Scientist: The target is a DUF4440 domain-containing protein from Cyanophyceae, possibly just one domain of it, and the binder is a nanobody.

Target sequence: MTLTQTHSNSTQVSALQAEPLVERYFTSFNAGDFDATAALFAADGTLNPPFESPIVGNAAIARYLKAEAEGMQAYPESLEVEKLDAGCRRVVVKGRVKAIVFKVNVAWIFEINENEQIYFVRVKLLASMQELLTLRS

Starting nanobody: QVQLQESGGGLVQSGGSLRLSCAASRNIANMPAFGWYRQAPGNQRELVASIGSFGRIRYVDSVKGRFTISRDIAENTVYLQMNSLNPEDTAVYYCKGGFVDGDDEYEYWGKGTQVTVSS

In silico complex, binder last:
């Protein structure tokens, strides 16, 4: 998927292009290539989905995404970067996830090591979850 | 602060049906994830059925094809339809709900409702 979102502003498109690893996360996720998505993680990297226990390791993350994320499209809308210790950084992306029957507001909190691997992603649902049962055709 | 209240439990003959309800004190449109759990005497509480944050429905193998989890936004209630009950389904059933408030996630448990299936 291109990083030019129909409902993102031009500043957010530029910010996402400055974070190629995060861009690849969303591109592979939206293509349904969850092996590629999982490969962006460090070998012991962690994905923490909302209201679920964390999932550790590339193979487990790929299996989780294949089971739970198929048919979803992610639409990043804003991105903020914070430097952390040891050459790590936190990238907070806010946007939306669309599936067949719902759209939800989401924050992805990436933590990325100096080797350009994701060692942690927390996925948080944000307020206004009303789209699940009222999707318009 | 959210309160969850289960109802619809009781005594039923083997092969019978019950429908459990879980009423919430806040709008369940903001409850993106919920589940039904059960605990029989001497056992740990186990997942029975859930709807995940992105709409995926899961069942423990022992109830697949017999139990159905659902929600009704208009009635502000989540349900567990339990068909073809057998004595191994006897337990206290609990509703668990995940709620979102701004950037914060919260989880709440109901107080439980007893289901007893006689042979």

What is the site like?

Colleague: It combines hydrophobic target residues, including P50, F51 and M72 in loops and V97, F102, V104, V106 and L125 in strands, with charged ones such as E68 and K124. All structures and outcomes here are model predictions, so experiments might show something different. Nanobody numbering is sequential along the chain.

Scientist: With the starting nanobody as our template, the best design so far, what do F54P in CDR2 and F99W in CDR3 do?

Colleague: Together they are predicted to weaken binding. The binder's F54 lies against the target's P50, M72, V97, F102, V104 and L125, while its F99 only grazes the target's F51. The variant cannot be placed reliably. Losing the F54 ring is a plausible cause, but the substitutions are not separated.

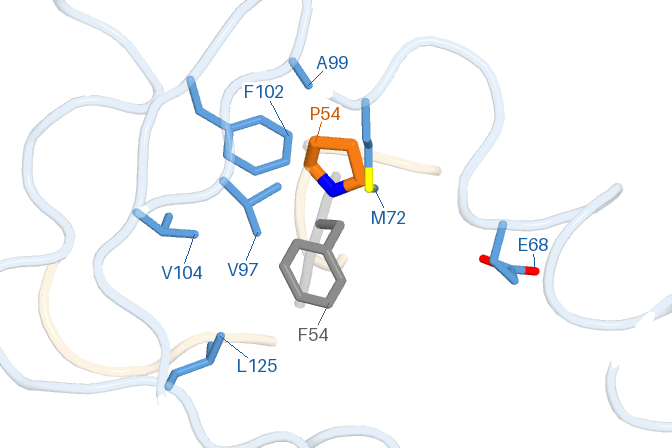
F54P laid onto the template's pose near M72, V97 and L125, with the old side chain gray, the new one orange and target residues blue. Only one of the repeated predictions is pictured each time, with dashes for its possible hydrogen bonds; the text counts only contacts that most of the models share.

Scientist: And F54L alone?

Colleague: It scores below the template, again without a dependable pose. Leucine is hydrophobic too, so this patch may need the size and flat face of an aromatic ring.

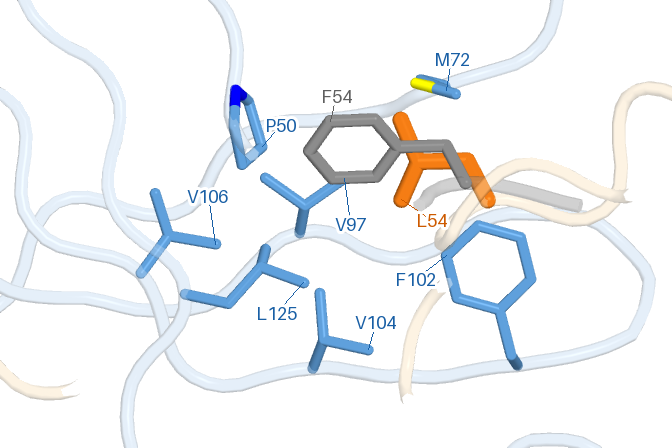
F54L laid onto the template's pose, with target P50, M72, V104 and L125.

Scientist: What about E107W in CDR3?

Colleague: That is predicted to strengthen binding, and it becomes the template. Both side chains rest on the target's F51, but tryptophan probably suits an aromatic neighbour better than a carboxylate does. The binder's E105 also gains a hydrogen bond to the F51 backbone, although its S53, V100 and G102 lose contacts with the target's L125, L126 and A127, respectively.

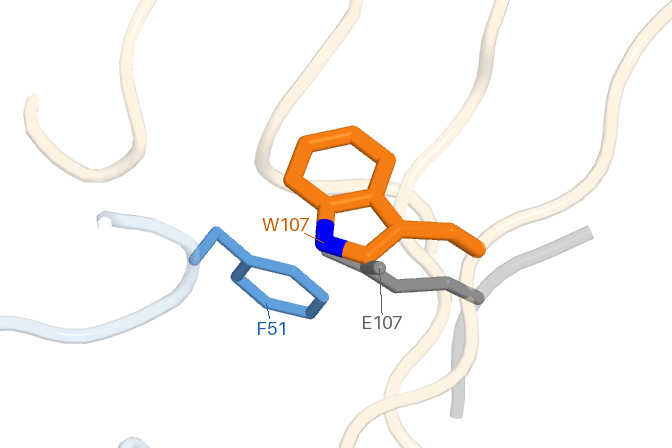
E107W beside target F51.

Scientist: Next, N27L in CDR1 with S53K in CDR2?

Colleague: This is a much poorer predicted binder, with no trustworthy pose. In the template, N27 has no steady target contact, while S53 sits against the target's P50 and hydrogen-bonds to its backbone. A long, charged lysine may not fit there, though N27L could contribute.

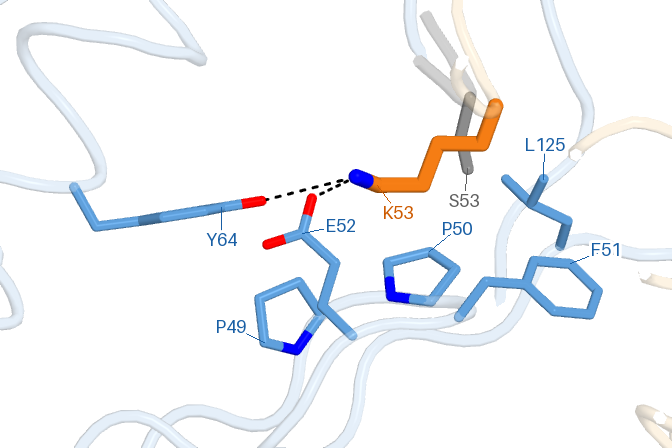
S53K with target P50, F51 and L125.

Scientist: How does N30E in CDR1 fare?

Colleague: It is predicted to be neutral, so the template stays. Asparagine touches the target's L132 and glutamate finds no steady partner, suggesting that contact matters little.

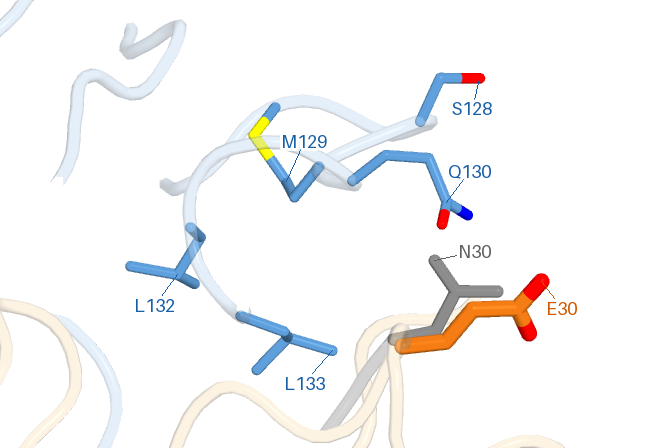
N30E with target M129 and L132.

Scientist: And R56Q in CDR2?

Colleague: It scores about level with the template and is not kept. Arginine lies against the target's E68, whereas glutamine meets M72, and the binder's D103 loses a backbone hydrogen bond to the target's K124. A positive charge seems dispensable at position 56.

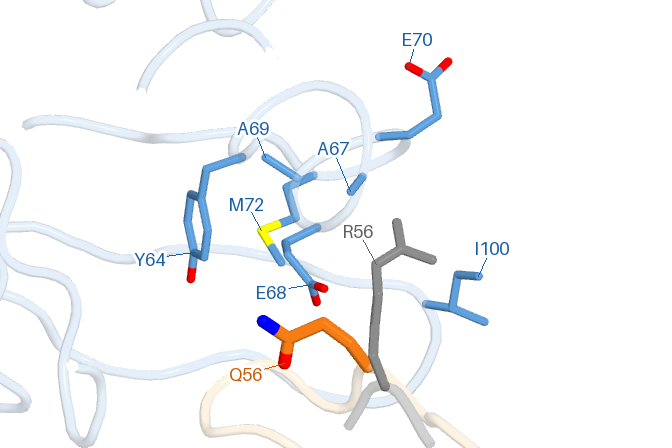
R56Q with target E68 and M72.

Scientist: What happens with P32A in CDR1 plus Y106L in CDR3?

Colleague: The pair is predicted to be beneficial, and both join the template. Proline contacts the target's F51 and L125, while alanine keeps only F51. Position 106 just brushes F51 before and after. The pose shifts and the binder's S53 regains L125, so the gain may come from reseating, but neither substitution can take the credit alone.

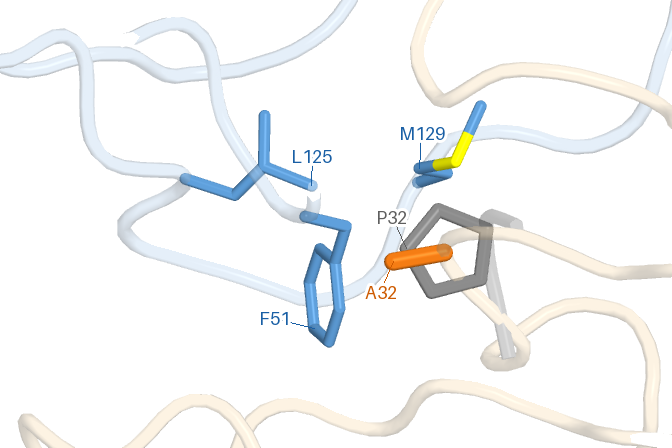
P32A with target F51, L125 and M129.

Scientist: Back at position 56, what about R56Y?

Colleague: It is expected to hurt badly. Arginine now only skims the target's A67 and E68, and tyrosine presses on E68. The added contact does not explain the drop. Since glutamine was tolerated, this spot may prefer a flexible polar chain to a rigid ring.

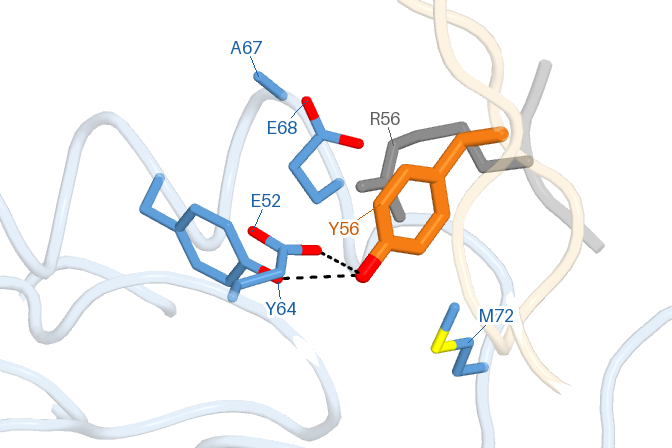
R56Y with target A67, E68 and M72.

Scientist: And D103Y in CDR3?

Colleague: That variant scores below the template. Aspartate forms a salt bridge with the target's K124. In a shifted pose, tyrosine has a backbone hydrogen bond to K124 and leans on L126, which apparently does not make up for the lost charge pair.

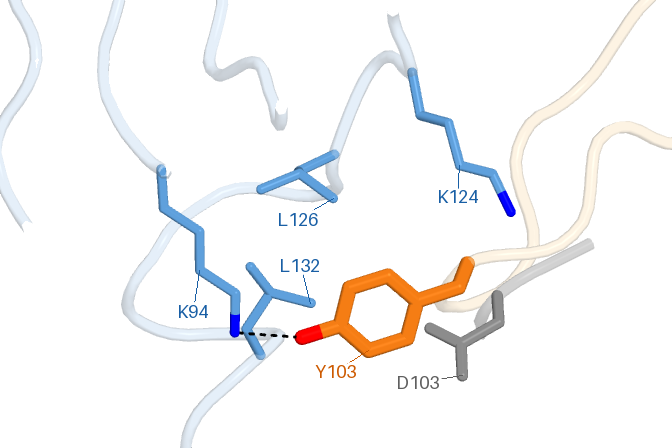
D103Y with target K124 and L126.

Scientist: What does G55A in CDR2 do?

Colleague: It is predicted to weaken binding. Both residues make only glancing contact with the target's F102, yet the pose moves. The contacts don't explain this; the loop may need backbone angles that glycine adopts most easily.

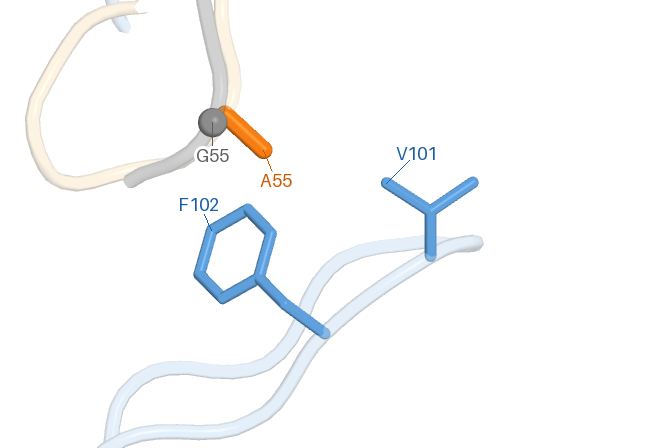
G55A with target V101 and F102.

Scientist: How about F54S?

Colleague: It is predicted to be strongly deleterious, and no reliable pose emerges. The template's ring covers the target's P50, M72, V97, V104, V106 and L125, a hydrophobic surface that a small, polar serine presumably cannot fill.

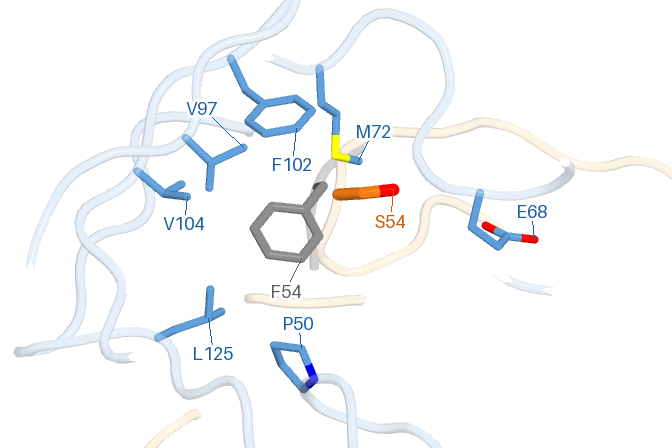
F54S with target P50, M72, V97, V104 and L125.

Scientist: And G55S?

Colleague: It is a poorer predicted binder, even though serine makes fuller contact with the target's F102 than glycine does. As with alanine, adding a side chain may strain the loop.

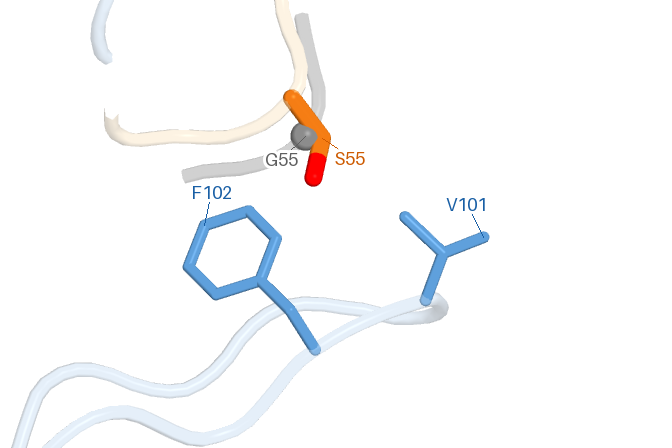
G55S with target V101 and F102.

Scientist: What about A32Y together with F54G?

Colleague: They score far below the template. The pose shifts, and tyrosine reaches the target's V104 and L125 as well as F51. The binder's R26 gains a salt bridge to the target's E131 and contact with L135. However, glycine hardly meets the target's E68, M72 and F102, and the binder's S53 leaves P50 and L125. The new contacts seem unable to replace the F54 ring, though A32Y is not assessed alone.

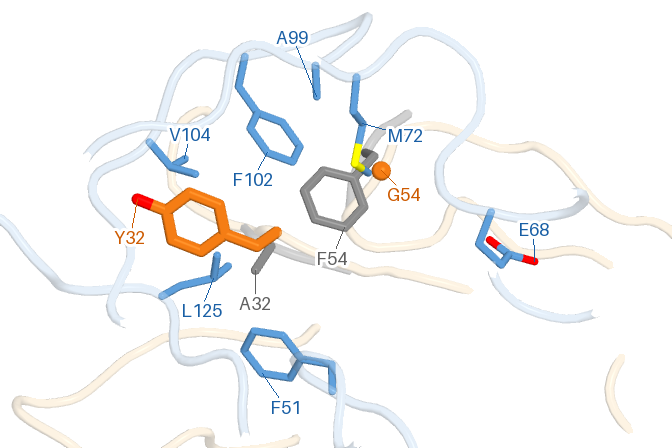
F54G and A32Y with target F51, M72, V104 and L125, the old binder laid onto the new pose.

Scientist: What does A33P in CDR1 do?

Colleague: It is expected to help, and the template takes it on. Both residues sit against the target's F51, and the pose shifts. The unchanged partner doesn't explain the gain, but proline may stiffen the loop or fit the aromatic ring more snugly.

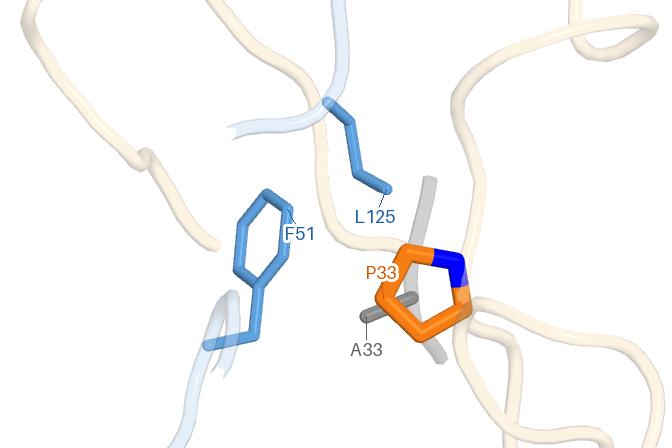
A33P with target F51 and L125.

Scientist: And N30E on this template?

Colleague: Again it is predicted to be neutral and is left out. Asparagine lightly touches the target's V104, N105 and L125 through A127, and glutamate only A127. This position looks peripheral.

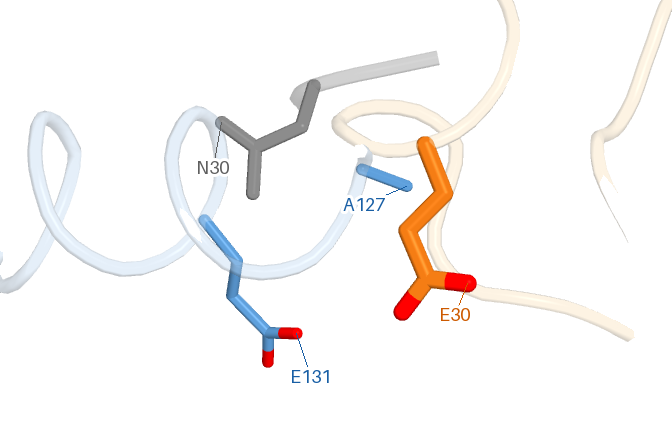
N30E with target A127 and E131, the old binder laid onto the new pose.

Scientist: What about S53I with the reversion W107E?

Colleague: They are predicted to weaken binding sharply. Position 53 trades the target's L125 for P50, and glutamate replaces tryptophan against F51. The pose shifts, and the binder's F54 loses P50, V106 and L125. The reversion undoes an earlier gain, and branched isoleucine may dislodge its neighbour, but their shares are unknown.

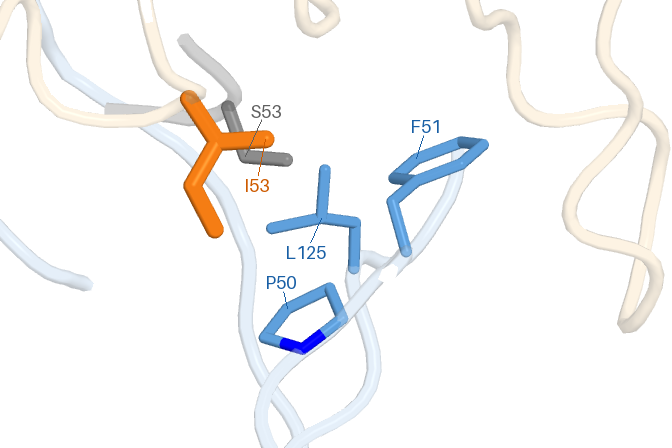
S53I with target P50, F51 and L125.

Scientist: And M31D in CDR1 with F54E?

Colleague: That variant scores far below the template and has no convincing pose. The binder's M31 only grazes the target's L125, whereas F54 fills the hydrophobic patch. A charge there is probably costly, although M31D may add to the loss.

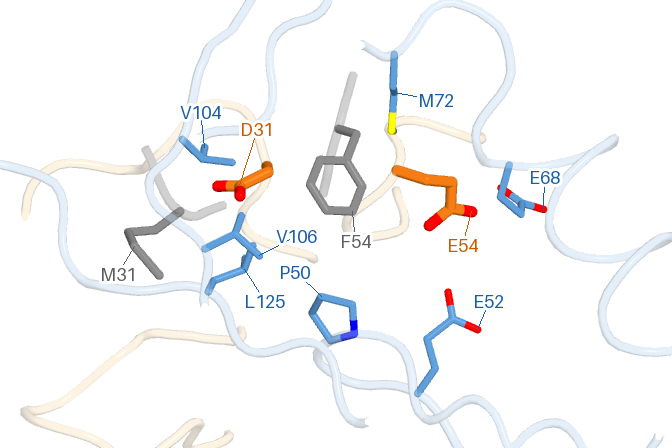
F54E and M31D with target P50, M72, V104 and L125.

Scientist: So which design is best overall?

Colleague: The one carrying P32A, A33P, Y106L and E107W. It is a far better predicted binder than the start, with moderate confidence in its modelled interface.

Final nanobody: QVQLQESGGGLVQSGGSLRLSCAASRNIANMAPFGWYRQAPGNQRELVASIGSFGRIRYVDSVKGRFTISRDIAENTVYLQMNSLNPEDTAVYYCKGGFVDGDDELWYWGKGTQVTVSS

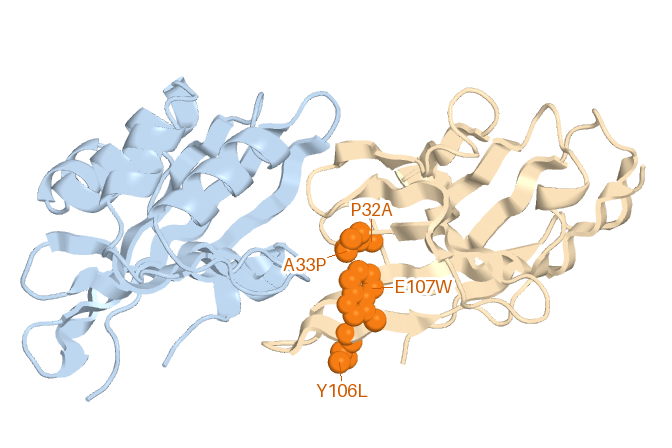
The whole final complex, target pale blue and nanobody pale orange, with the side chains of P32A, A33P, Y106L and E107W as orange spheres.

Scientist: What does this target want from a binder?

Colleague: The predictions favor phenylalanine at binder position 54, filling the patch around the target's P50, M72, V97, V104, V106 and L125. They also favor surrounding the target's F51 with the binder's P33 and W107, alongside V100 and E105. A32 and L106 are supported only as a pair.

At the polar edges, they favor an acidic binder residue at 103 facing the target's K124, and a flexible polar one at 56 near E68. The binder's R58 also forms a modelled salt bridge with E68, though it is never varied. Position 30 accepts asparagine or glutamate.

They argue against smaller or charged replacements for F54, side chains at 55, tyrosine at 56 or 103 and, less certainly, bulk at 53. Extra contacts alone do not make a better predicted binder.